Engineer: The target is a Roadblock/LAMTOR2 domain-containing protein from unclassified Deltaproteobacteria.

Target sequence: MDQETLRQVHNILHSIVRQGMGRVGFMLNQNGRLIAHVGSSPSFHPQARFSEMTEGEEGENVYMSGIEDRYIVGVVFGELVTMETVRDAVEAARPQLTQVLSPYLPR

Starting nanobody, numbered sequentially: QVQLVESGGGLVQAEGSLRLSCLVSGDVYGFIYLGWYRQAPGKQREFVARISFAGITEYADSVRGRFTISKDNSKKTLYLQMGSLQPEDTAVYYCRLSNVKSYWGQGTQVTVSS

Analyst: The structures and binding effects here are all computed predictions, not measurements.

Engineer: Is the D27E+Y29V+S98T mutant predicted to lose or gain affinity relative to the starting design?

Analyst: It is predicted to lose a great deal. In the starting design, Y29 in CDR1 lies against the target's Y63, F77 and M83, and its backbone hydrogen-bonds to M64. The binder's D27 only grazes target N61, and S98 in CDR3 grazes target F50 and S51. The mutant has no reliable pose, so the damage can't be traced to one mutation.

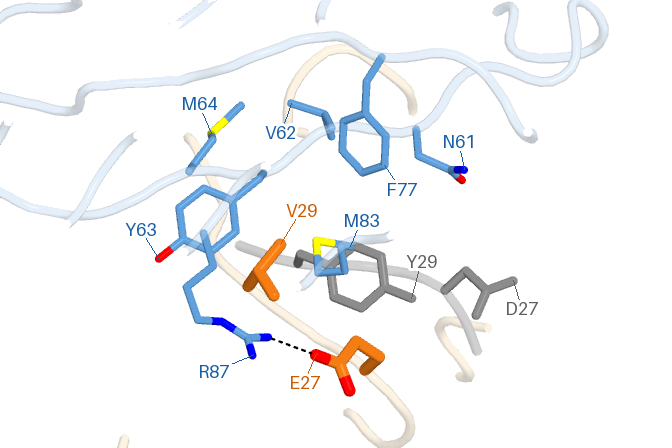
Y29V and D27E near target N61, Y63, M64, F77 and M83, with old side chains gray, new ones orange and target residues blue. The close-ups each come from a single predicted structure, whose polar contacts are dashed; the description keeps to bonds found in a majority of the models.

Engineer: How does K101Q alter the interaction with the target?

Analyst: The predicted interaction is greatly diminished. K101 in CDR3 rests on the target's G56 and hydrogen-bonds to the backbone of E57 and E60. With glutamine, no convincing complex forms. This stretch of the target is acidic, so the lysine's positive charge may matter.

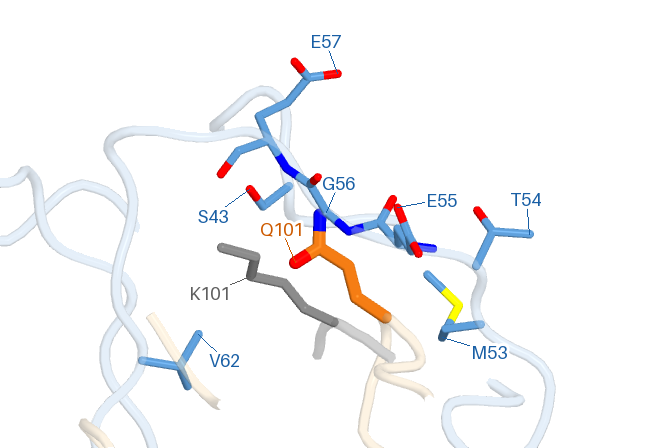
K101Q laid onto the earlier design's pose, beside target E55, G56 and E57.

Engineer: Would N99F hurt how this binder sticks?

Analyst: Yes, it's predicted to hurt badly. N99 in CDR3 sits against the target's M64, and with phenylalanine the binder can't be placed with confidence. A ring might seem a good partner for methionine, but there may be too little room for it.

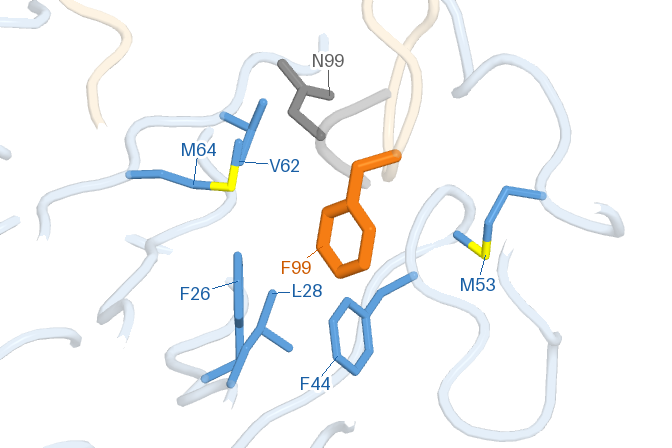
N99F with target F26, L28, V62 and M64.

Engineer: Is Y33R+F53S+V100G expected to bind less well than the running best?

Analyst: Yes, much weaker binding is predicted. Y33 in CDR1 hydrogen-bonds to the backbone of target N31 and touches S51. F53 in CDR2 lies on target Q30, D69 and I72, while V100 in CDR3 nestles among target F26, S43, F44 and V62. No dependable pose remains. Stripping nonpolar surface from two patches is a plausible cause, though the new arginine could contribute.

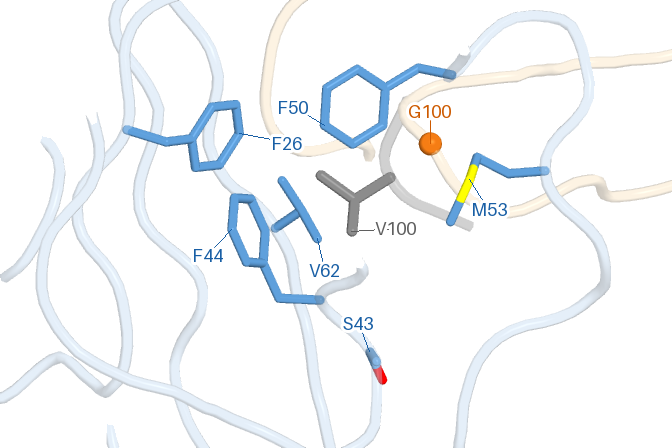
V100G laid onto the earlier design's pose, among target F26, S43, F44 and V62.

Engineer: How would you describe the impact of Y29P+F31Y+I32L on binding?

Analyst: Positive, by the prediction, and this becomes the running best. All three sit in CDR1. Proline gives up the tyrosine's contacts with target Y63, F77 and M83 but keeps the backbone hydrogen bond to M64. Position 31 only brushes target M64 and I72 with either ring. L32 retains target F50, and trades L28 and M64 for G32 and I72.

Elsewhere, the binder's D27 now touches target M83 and forms a salt bridge with R87, and N99 gains a hydrogen bond to the backbone of target V62. The binder's Y33 and R96 lose their bonds to the target backbone. Proline may hold the loop in a helpful shape, but this mutant doesn't separate the three mutations.

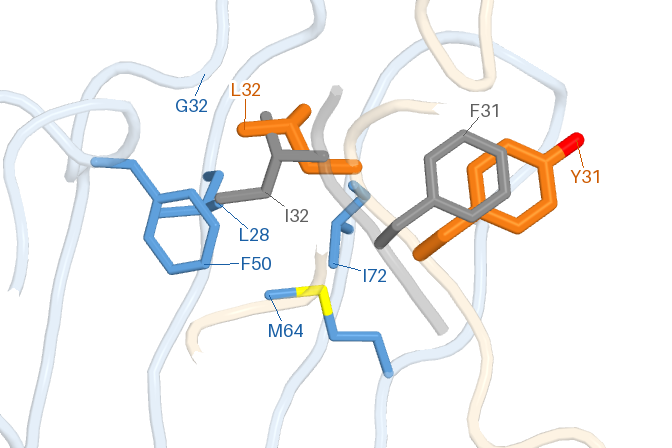
I32L and F31Y with target L28, G32, F50, M64 and I72.

Engineer: Is V28G+F53I+V100L tolerated without loss of predicted affinity?

Analyst: No, much of the predicted affinity is lost, and the running best stands. V28 in CDR1 skims target M83, and the glycine skims Y63 instead. F53 spans target Q30, D69, Y71 and I72, whereas isoleucine reaches only I72. L100 keeps valine's contacts with target F50 and V62 but lacks its backbone bond to G56.

The binder's L32 picks up target L28, and A54 shifts from target D69 to Q30. Meanwhile D27 leaves target M83, and N99 loses its bond to V62. The shrunken CDR2 contact and a floppier CDR1 are both suspects.

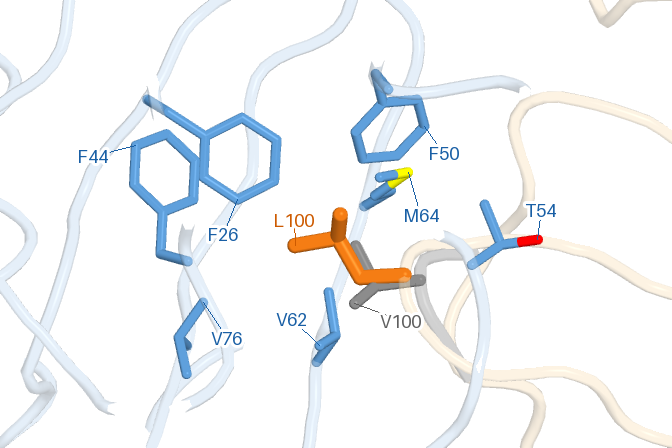
V100L with target F26, F44, F50 and V62.

Engineer: Does Y31F+Y33H+S102T lose or gain predicted affinity?

Analyst: It loses heavily in the prediction. The binder's Y31 makes only glancing contact with target M64 and I72, as Y33 does with N31 and S51. S102 in CDR3 hydrogen-bonds to target E55. The mutations look conservative, yet the mutant has no trustworthy pose, and the contacts don't reveal why.

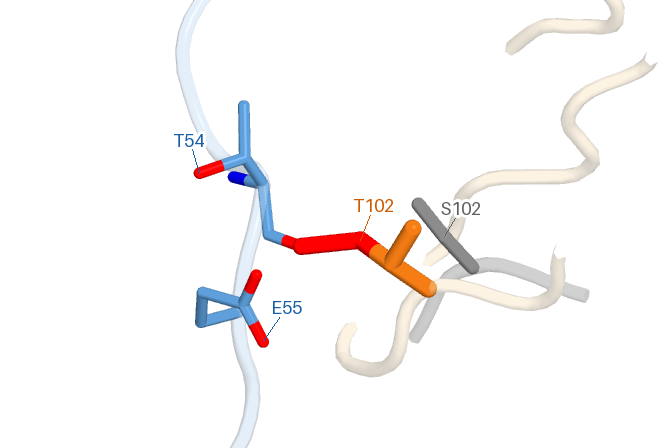
S102T beside target T54 and E55.

Engineer: How does V100L alone alter the interaction?

Analyst: The predicted interaction is enhanced, so V100L joins the running best. Leucine keeps valine's contacts with target F50 and V62 and the backbone bond to G56, and it also reaches F26. The binder's F53 adds target R70 as well. The longer side chain probably fills this hydrophobic pocket better. That suggests V28G+F53I+V100L suffers from one or both of its other mutations, or from the combination.

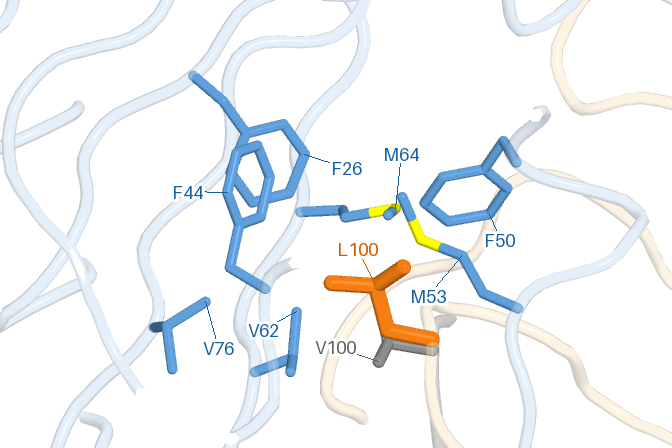
V100L among target F26, F50, V62 and M64.

Engineer: Would L32Y hurt how the binder sticks?

Analyst: Yes, it's predicted to hurt severely. The binder's L32 fits against target G32, F50 and I72, and tyrosine leaves no credible pose. Isoleucine and leucine both fit here, so the site probably suits a medium aliphatic side chain better than a large ring with a hydroxyl.

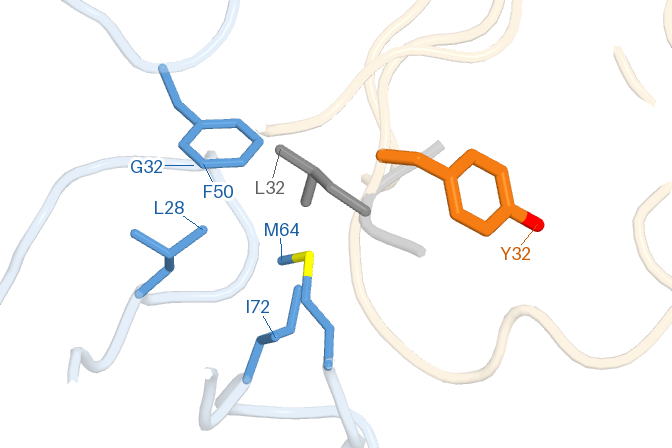
L32Y with target L28, G32, F50 and I72.

Engineer: Is I56E expected to bind less well than the running best?

Analyst: Yes, weaker binding is predicted. The binder's I56, in CDR2, lightly touches target Q30 and N31, and glutamate brushes only N31. So small a change in contacts explains little. An added negative charge may be unwelcome on a target face that already carries several acidic residues.

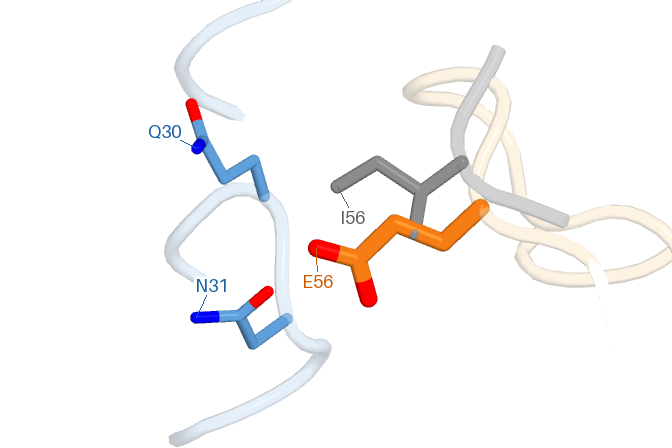
I56E beside target Q30 and N31.

Engineer: What is the impact of Y33N+F53L+K101N on binding?

Analyst: Strongly negative, by the prediction. In the running best, Y33 hardly meets target N31, but F53 covers Q30, D69, R70, Y71 and I72, and K101 hydrogen-bonds to the backbone of E60. The mutant finds no reliable placement. Losing the ring and the positive charge fits earlier results, though the blame can't be divided.

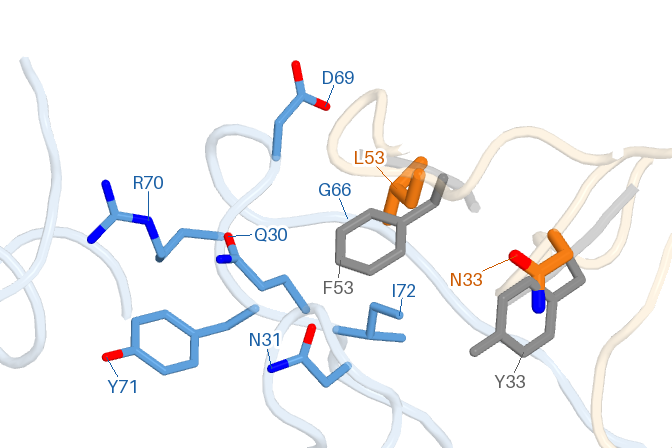
F53L and Y33N with target Q30, N31, D69, R70, Y71 and I72.

Engineer: Is P29A+L100N+K101N tolerated without loss of predicted affinity?

Analyst: No, predicted affinity falls sharply. The binder's P29 bonds through its backbone to target M64, L100 occupies the pocket of F26, F50 and V62, and K101 bonds to E60. No convincing pose survives. The mutant loosens CDR1, puts a polar amide in a greasy pocket and removes a charge, and any of these could be costly.

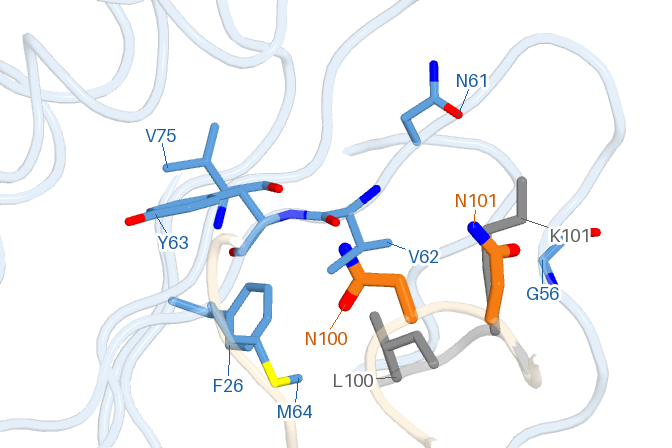
L100N and K101N laid onto the earlier design's pose, near target F26, G56, N61 and V62.

Engineer: Is F53Y expected to lose or gain affinity?

Analyst: It is predicted to lose affinity. Tyrosine keeps target D69 and I72 and adds G66, but gives up Q30, R70 and Y71. The binder's L32 also loses target I72, and A54 loses D69. Accommodating the hydroxyl seems to shift the ring and disturb its neighbors, so being aromatic appears not to be enough here.

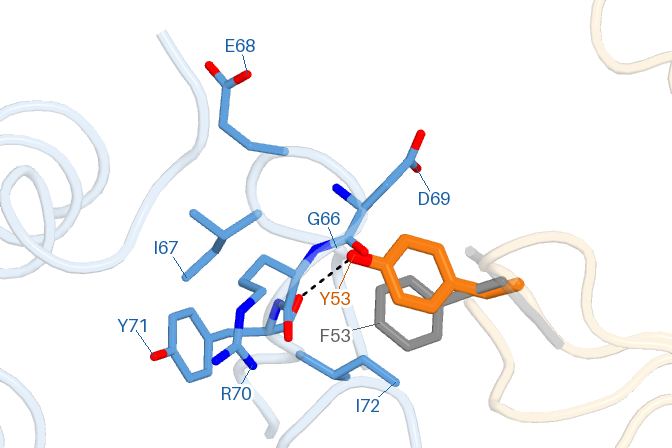
F53Y with target G66, D69, R70, Y71 and I72.

Engineer: How does Y33S+F53Y+N99M alter the interaction?

Analyst: The predicted interaction is greatly diminished. Besides Y33's faint contact with target N31 and F53's broad patch, this changes N99, which lies on target V62 and M64 and hydrogen-bonds to the V62 backbone. No dependable pose emerges. The drop is larger than for F53Y alone, so Y33S, N99M or both probably add to it. Methionine lacks asparagine's amide and needs more space.

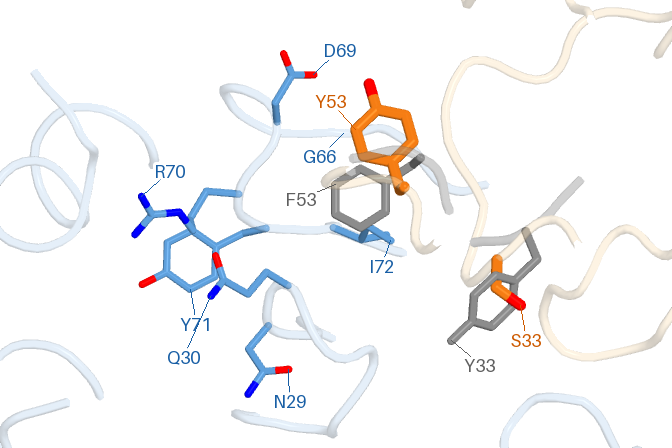
F53Y and Y33S with target Q30, D69, R70, Y71 and I72.

Engineer: Would P29Y hurt how the binder sticks?

Analyst: Yes, it's predicted to hurt a lot. Restoring tyrosine recovers contacts with target Y63 and M83 and keeps the backbone bond to M64. But the binder's D27 loses both target M83 and the salt bridge to R87, and F53 loses target R70. This isolates proline's value in the running best. It probably shapes CDR1 or leaves room for D27 to reach the target's helix, which seems to outweigh the tyrosine's own packing.

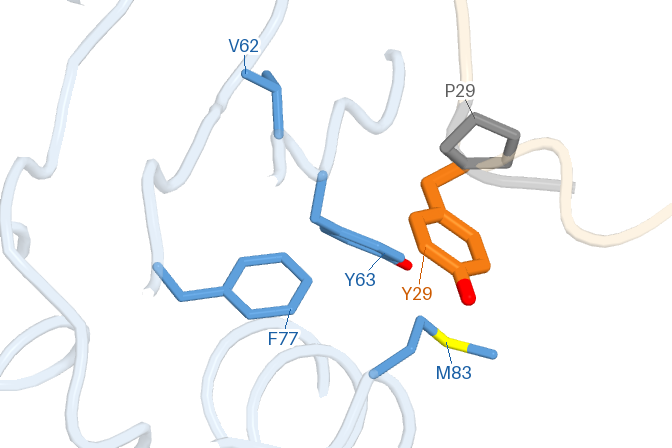
P29Y with target V62, Y63, F77 and M83.

Engineer: Is P29Y+L100F+K101R expected to bind less well than the running best?

Analyst: Yes, far weaker binding is predicted. Y29 again meets target Y63 and M83, and D27 again loses M83 and R87. F100 spreads across target S43, F44, F50, M53, G56, V62 and V76, but loses F26 and the backbone bond to G56. R101 keeps the bond to target E60, while N99 loses its bond to V62. Since P29Y alone is so damaging, the other two mutations can't be judged separately, but the wider packing doesn't rescue the mutant.

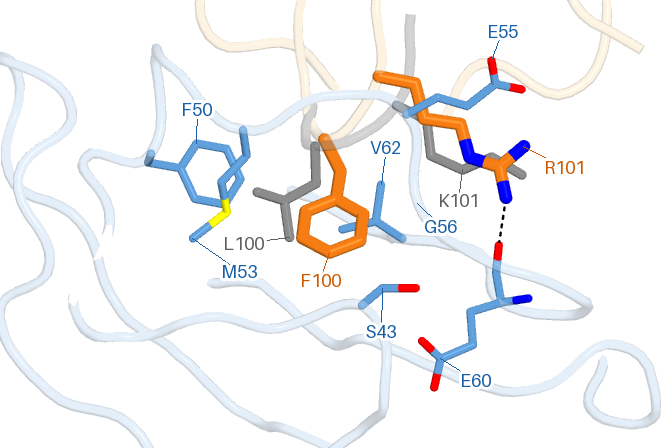
L100F and K101R with target S43, F50, M53, G56, E60 and V62.

Engineer: Which design is best overall?

Analyst: The one carrying Y29P+F31Y+I32L+V100L. It is predicted to bind far better than the starting design, with a confidently modelled interface.

Final sequence: QVQLVESGGGLVQAEGSLRLSCLVSGDVPGYLYLGWYRQAPGKQREFVARISFAGITEYADSVRGRFTISKDNSKKTLYLQMGSLQPEDTAVYYCRLSNLKSYWGQGTQVTVSS

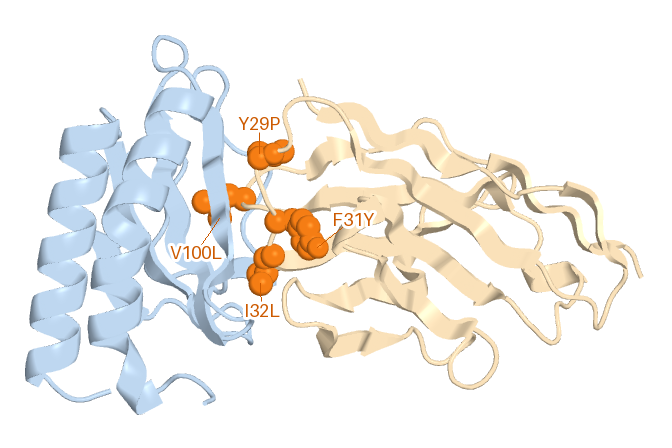
The final complex, with the target pale blue, the binder pale orange and the side chains that differ from the start as orange spheres.

Engineer: What does this target want from a binder?

Analyst: The predictions favor snug nonpolar side chains at three binder positions: leucine at 32 against target G32, F50 and I72, phenylalanine at 53 across target Q30 and D69 through I72, and leucine at 100 among target F26, F50 and V62. They favor proline at 29, bonded through its backbone to target M64, with D27 able to pair with target R87. In CDR3, they favor asparagine at 99, lysine at 101 and serine at 102, which hydrogen-bond to target V62, E60 and E55 respectively.

They disfavor tyrosine at 29, 32 or 53, phenylalanine at 99, glutamine at 101 and glutamate at 56. Smaller residues at 53, glycine or asparagine at 100 and replacements for Y33 also fare poorly, but appear only alongside other mutations, so those warnings are less certain.